# Substitutions in a minibinder against a cyanobacterial cyclic nucleotide-binding domain protein

The target was the cyclic nucleotide-binding domain-containing protein from Synechococcus sp. RSCCF101.

Target sequence: MLNRAAGERVAFPTGTPIFRQGADVRSIYAICRGVVDVEERDQQRMRYGAGDLFSYQDILLPNAVHTNSAVAATPVELVRVERLNFLNLVHLHPTLVIQLLAQQHRRLREQRANGSCWF

Starting minibinder sequence: SNLEKSKKILIYAAKNGNNLEKIFKILSRYIKHNTKEEIIELLSELVEEFKDKPKFSSFFKELKEAIEKE

A model of the two together, with the target as the first chain:
């Protein structure tokens, strides 16, 4: 669903910032390959791998700016989906919303079970 | 309470314009700030609230089941 038809493929080497906290949110990202670390300044880190989406919560905010920074933890291949295309997918596919919310819950529970991070 | 506030806003968003983006945003925030048990409680109440509207009751039920499996 979030593949080449919905967005464009982009690749980054290890250590490349994908976006920084405070920058305008223009897209969401799906991971085809590799690992992305998403972290807020000072407090938390979430890891995302192949098949995951990230940045989608920020795209829903008014005057959307990234609340987190994202960095390639390995070489990565991503699909970058422009905001309007993502919102269209949400409208057309309510099961995508269920999938994203369940993923969010699972990841937050995993973080809390590891005892370090809130969010 | 967080449950009653969120339930009220979700009912309004569902009945006025079928605003799935707003429903998504509110549920995402509720999941971020509440326990698994509180999330399941909210979703159970929403399933009952929309029992006469299968589209919405199915959506909330499927989400509830997905979270329960964790």
């Amino acid at each position: 669903m979030l593949n080449r038809a919905a967005g464009e493929r982009v690749a980054f080497p290890t250590g490349t910032p994908i976006f920084r906290q405070g920058a305008d949110v223009r897209s969401i990202y799906a991971i085809c390959r590799g690992v992305v670390d998403v972290e807020e300044r000072d407090q938390q880190r979430m890891r995302y791998g192949a098949g995951d989406l990230f940045s989608y919560q920020d795209i829903l905010l008014p005057n959307a700016v990234h609340t987190n920074s994202a960095v390639a933890a390995t070489p990565v291949e991503l699909v970058r989906v422009e905001r309007l295309n993502f919102l269209n997918l949400v409208h057309l596919h309510p099961t995508l919303v269920i999938q994203l919310l369940a993923q969010q819950h699972r990841r937050l529970r995993e973080q809390r079970a590891n005892g370090s991070c809130w969010f | 309470s967080n449950l009653e506030k969120s339930k009220k806003i979700l009912i309004y968003a569902a009945k006025n314009g079928n605003n799935l983006e707003k429903i998504f945003k509110i549920l995402s925030r509720y999941i971020k700030h509440n326990t698994k048990e509180e999330i399941i409680e909210l979703l159970s109440e929403l399933v009952e609230e929309f029992k006469d509207k299968p589209k919405f009751s199915s959506f909330f039920k499927e989400l509830k089941e997905a979270i329960e499996k964790e």

All structures and binding outcomes here were computed rather than measured.

## 1. L27M

L27M left the modelled interface about as good as in the starting design, which remained the current lead. In binder helix 2, leucine and methionine both rested against target L101. Their similar size and hydrophobicity probably made them interchangeable here.

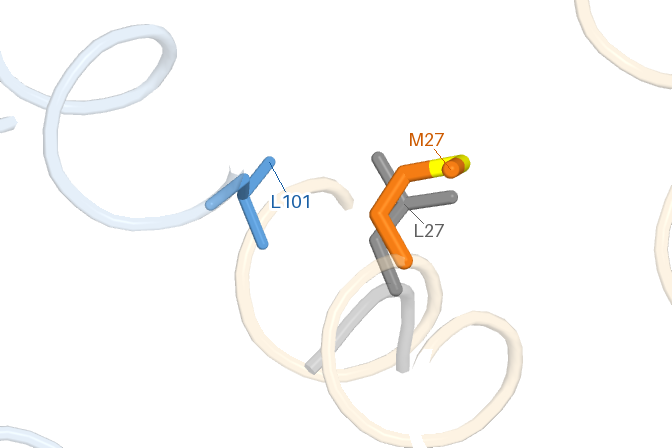
L27M beside target L101, with the old side chain gray, the new one orange and target residues blue. Throughout, dashed lines are the polar contacts of just the one model drawn; some don't hold up in repeat predictions, and the text doesn't count them.

## 2. E70K

E70K was disfavored by the calculation and dropped. E70, the binder's last residue, had formed salt bridges with target R106 and R109. With lysine the binder adopted a different pose, in which K70 lay against target P94 and hydrogen-bonded to the backbone of L92. A positive side chain was probably repelled by the arginines.

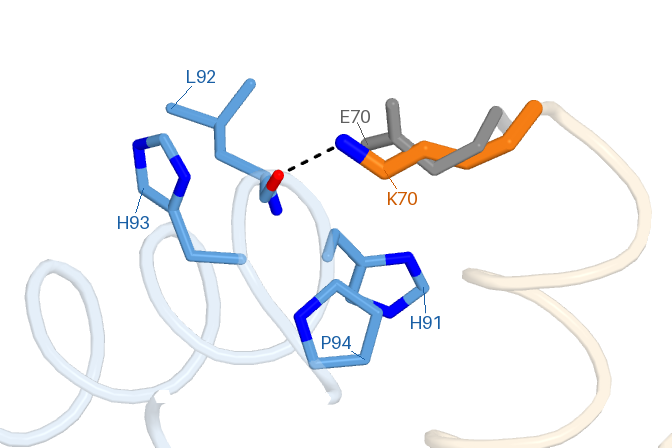
E70K with target H91, L92, H93 and P94, the old binder laid onto the new pose.

## 3. I67L

I67L was expected to reduce affinity sharply and was discarded. I67, in binder helix 4, had leaned on target H105, but the variant could not be placed reliably. Leucine branches farther from the backbone than isoleucine, so shape may have mattered, although no dependable contacts were available to show it.

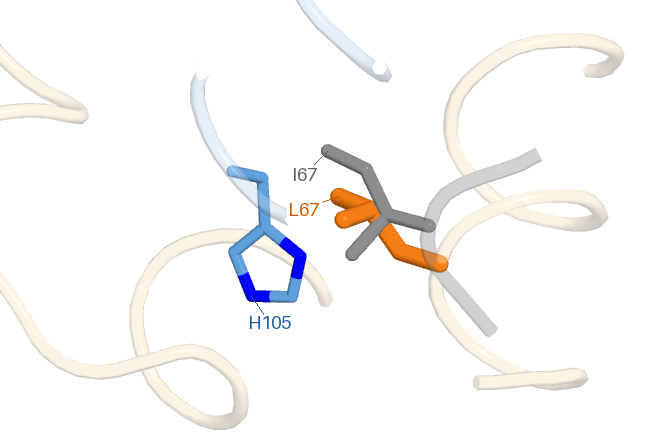
I67L near target H105, the variant laid onto the earlier design's pose.

## 4. L20Y

With L20Y the modelled interface improved, and this variant became the current lead. In binder helix 2, L20 had touched target V90, P94 and V97, whereas tyrosine touched only V90 and P94. Aromatic rings often sit well against proline, which may have outweighed the lost contact.

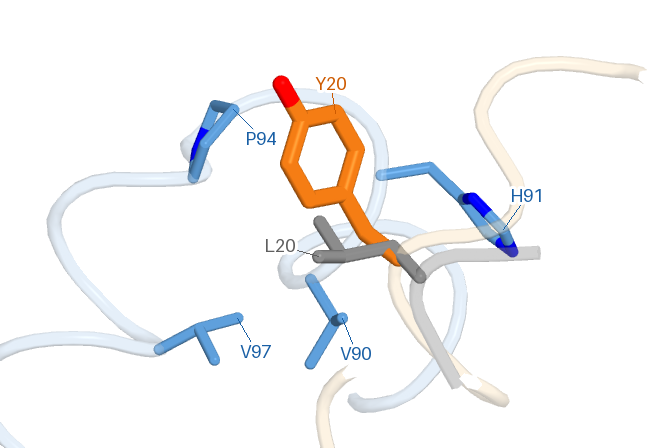
L20Y among target V90, H91, P94 and V97.

## 5. E21L

E21L made no appreciable difference to predicted affinity and was not retained. In binder helix 2, glutamate had contacted target L87, and leucine reached V90 as well. A nonpolar side chain suited these neighbours chemically, but the added contact brought no clear computed benefit.

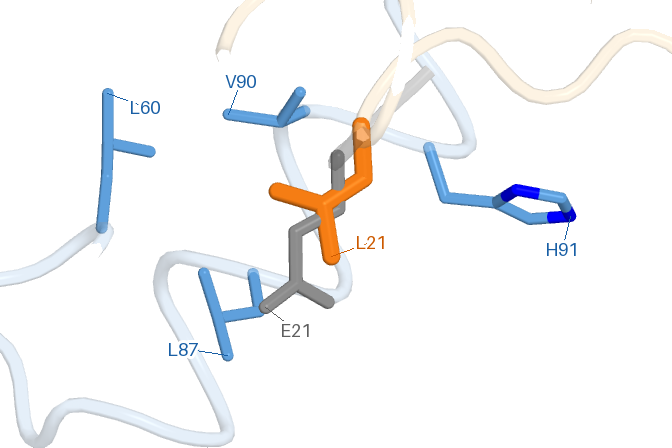
E21L with target L60, L87, V90 and H91.

## 6. L63Y

L63Y was computed to be highly unfavorable, so the current lead stood. From binder helix 4, L63 had nestled against target I98 and L101. The variant yielded no trustworthy binding arrangement, perhaps because this hydrophobic spot could not accommodate a larger ring with a polar hydroxyl.

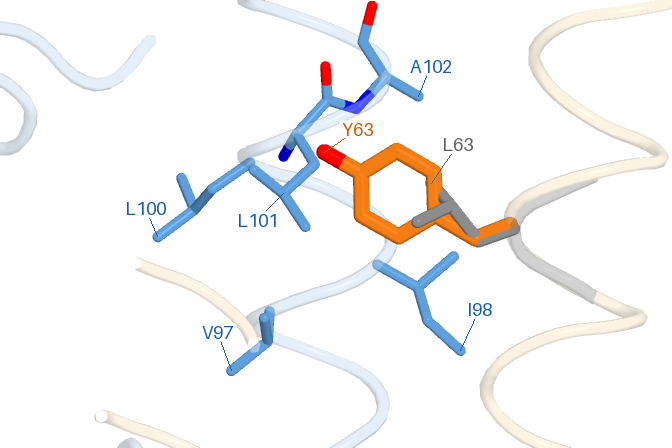
L63Y with target V97, I98, L100, L101 and A102, the variant laid onto the earlier design's pose.

## 7. L27I

The calculation was essentially indifferent to L27I, and leucine stayed. Isoleucine kept the contact with target L101, again suggesting tolerance for medium-sized hydrophobic residues. Elsewhere, binder E70 traded hydrogen bonds to target H105 and the R106 backbone for a salt bridge with R106.

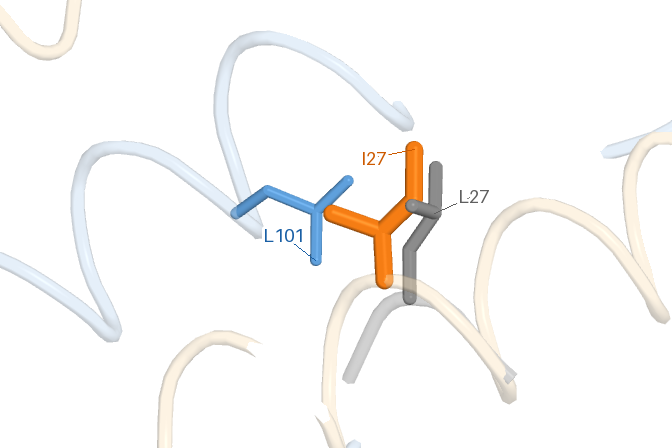
L27I beside target L101.

## 8. N19G+E21L+E70Q

N19G+E21L+E70Q was expected to enhance affinity and took over as the current lead. In the loop before binder helix 2, G19 grazed target H91, where asparagine had made no steady contact. Binder L21 extended that position's reach from target L87 to V90 and H91. Binder Q70 kept glutamate's hydrogen bonds to target H105 and the R106 backbone, lost the one to R109 and added one to the A102 backbone. Unlike a carboxylate, an amide can donate to backbone carbonyls.

Binder Y20 also gained a backbone-to-backbone hydrogen bond with target H91, while binder F24 lost touch with target F86. E21L alone had been neutral, so the gain presumably needed at least one of the other substitutions, but neither was isolated.

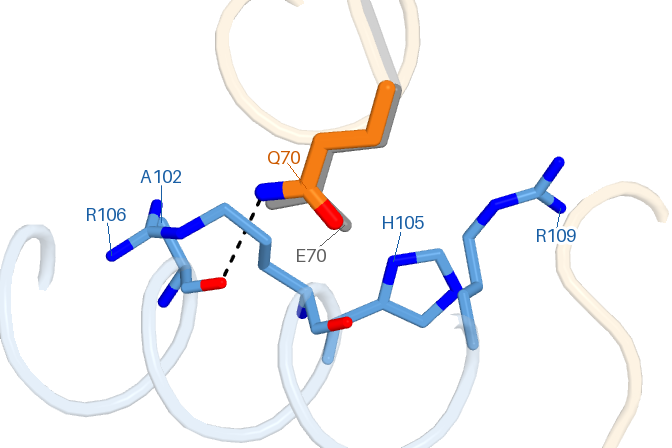
E70Q with target A102, H105, R106 and R109.

## 9. A13V

Predicted affinity hardly moved with A13V, which was not kept. Neither alanine nor valine at this position in binder helix 1 made steady contact with the target, so the extra bulk apparently had nothing there to engage.

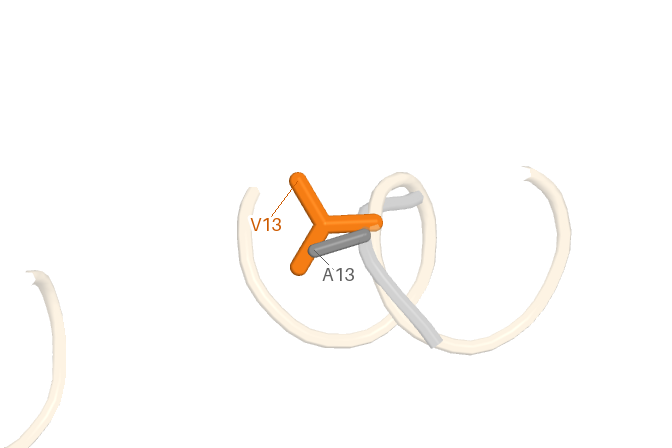
A13V, with no target residue close enough to be drawn.

## 10. S28Q+F59V+Q70E

The modelled interface deteriorated severely with S28Q+F59V+Q70E, and the variant was rejected. In the current lead, S28 of helix 2 had hydrogen-bonded to target Q104, F59 of helix 4 had covered target P94, V97 and I98, and Q70 had bonded around target H105. No reliable pose emerged for the variant. Glutamate at 70 had been tolerated earlier, so crowding by glutamine at 28 or a gap left by valine at 59 seemed likelier causes, though neither was tested alone.

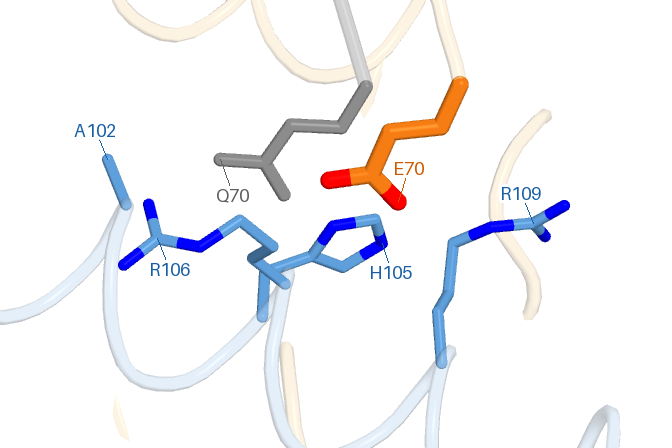
Q70E with target A102, H105, R106 and R109.

## 11. L27Y+K32L+F59Y

L27Y+K32L+F59Y was strongly disfavored by the calculation and set aside. Binder L27 had met target L101, the backbone of binder K32 in helix 2 had hydrogen-bonded to target R112, and binder F59 had lain over target P94, V97 and I98. The variant's placement was too uncertain to interpret. Either tyrosine might have put a hydroxyl among nonpolar groups, but blame could not be assigned.

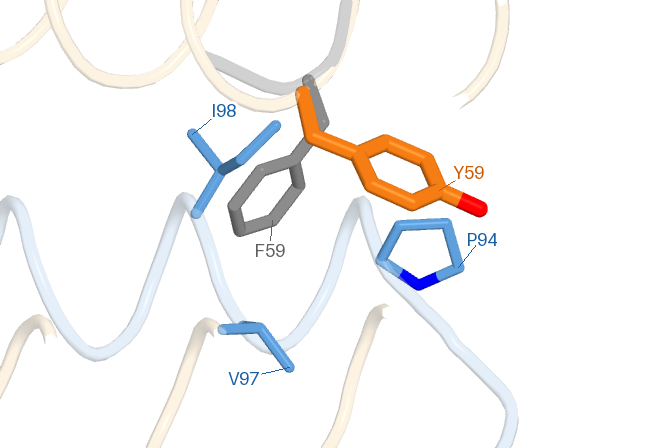
F59Y with target P94, V97 and I98, the variant laid onto the earlier design's pose.

## 12. Y20L

The reversion Y20L was computed to be unfavorable, so tyrosine remained. Leucine touched target H91, P94 and V97, but the backbone hydrogen bond to H91 disappeared, as did binder L21's contact with that histidine. Together with variant 4, this suggested that the ring's fit against P94 mattered more than reaching V97.

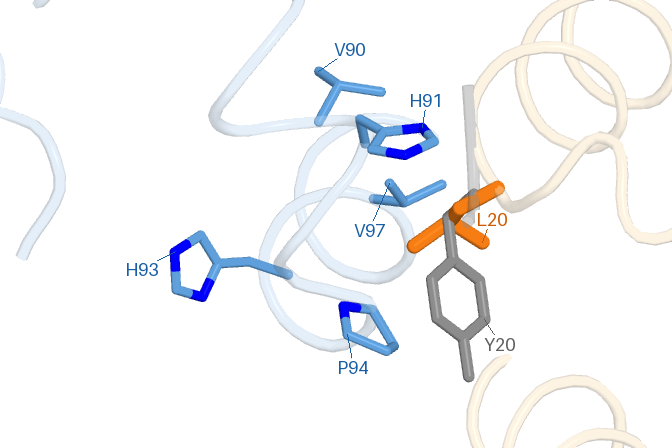
Y20L among target V90, H91, H93, P94 and V97.

## 13. K22P

K22P was favored by the calculation and became the current lead. Lysine had made no steady target contact, and proline only brushed target H91, but the backbone of binder L21 gained a hydrogen bond to H91. Proline is often accommodated in a helix's first turn, and it may have steadied the start of binder helix 2 in a useful geometry.

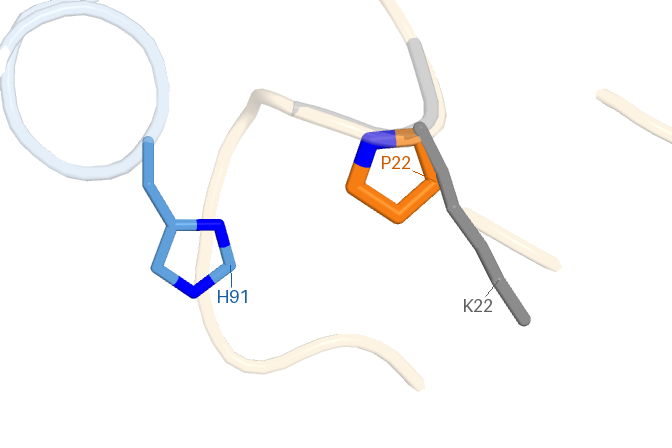
K22P beside target H91.

## 14. K32Y+F59W+E62M

K32Y+F59W+E62M was expected to reduce affinity and was not adopted. Binder K32 had only skimmed target Q104, L108 and R112, whereas Y32 rested on L108 and made a backbone hydrogen bond to R112. Binder W59 kept phenylalanine's contacts and added a hydrogen bond to the target P94 backbone. In binder helix 4, M62 touched target I98 as glutamate had.

These local contacts did not explain the decline. Binder L21 did lose its backbone hydrogen bond to target H91, so the substitutions may together have disturbed that region.

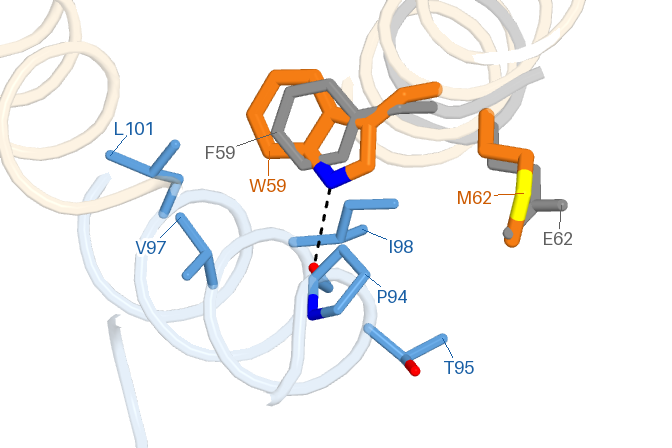
F59W and E62M with target P94, T95, V97, I98 and L101.

## 15. L21K+K25P+I67V

Under L21K+K25P+I67V the modelled interface deteriorated greatly, and the current lead was retained. Binder L21 had engaged target L87, V90 and H91, but lysine made only glancing contact with L87 and V90. Binder P25 scarcely reached target L60, on which K25 had rested, while binder V67 still met target H105.

The pose shifted, separating binder F24 from target Y56 and binder Q70 from close packing with target H105, and breaking the backbone bonds to target H91. A charge beside hydrophobic residues or a proline deeper in helix 2 could each have contributed.

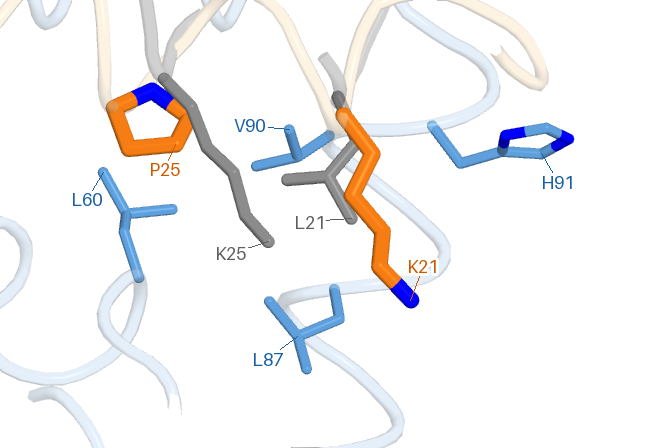
L21K and K25P with target L60, L87, V90 and H91.

## 16. F59Y

F59Y alone was computed to be very unfavorable and was discarded. Tyrosine kept contact with target P94 and I98 but lost V97. Binder Y20 and L21 lost their backbone hydrogen bonds to target H91, and L21 no longer lay against it. New contacts, from binder Y20 to the target V90 backbone and from binder L63 to target A102, did not compensate. The added hydroxyl probably fitted poorly on this nonpolar patch, and may also have contributed to variant 11's outcome.

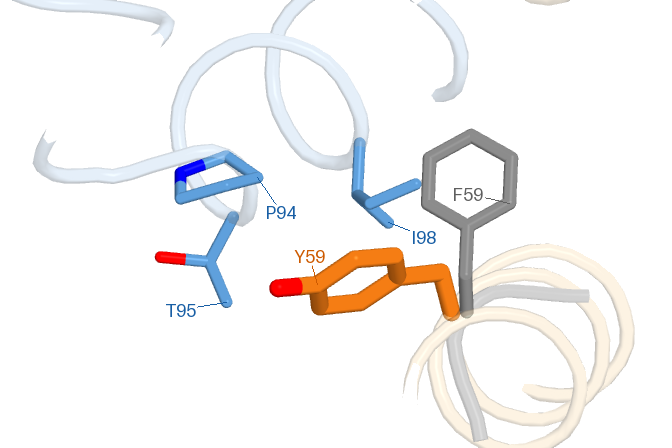
F59Y with target P94, T95 and I98, the old binder laid onto the new pose.

## What the predictions favored

The best design was variant 13, carrying N19G+L20Y+E21L+K22P+E70Q. It had a confidently modelled interface and was strongly favored over the starting design.

Final sequence: SNLEKSKKILIYAAKNGNGYLPIFKILSRYIKHNTKEEIIELLSELVEEFKDKPKFSSFFKELKEAIEKQ

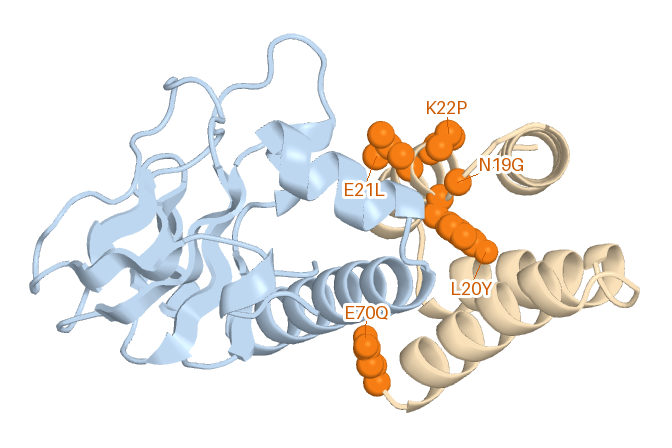
The whole final complex, with the target pale blue, the binder pale orange and side chains that differ from the start as orange spheres.

The predictions favored hydrophobic coverage of the target's helical surface. Binder F24, never varied, contacted target Y56, L60, V90, V97, L100 and L101. Binder F59 and L63 covered the stretch from target P94 to L101, and binder position 27 accepted leucine, methionine or isoleucine.

Near target H91, the preferred binder residues were tyrosine at 20 and proline at 22, accompanied by G19, L21 and backbone hydrogen bonds to the histidine. Farther along, binder S28 hydrogen-bonded to target Q104, binder I31, K36 and I67 met target H105, and binder position 70 accommodated glutamine or glutamate beside target R106 and R109.

The calculations argued against tyrosine at binder positions 59 or 63, leucine at 67, lysine at 70, and combinations that loosened the hold on target H91.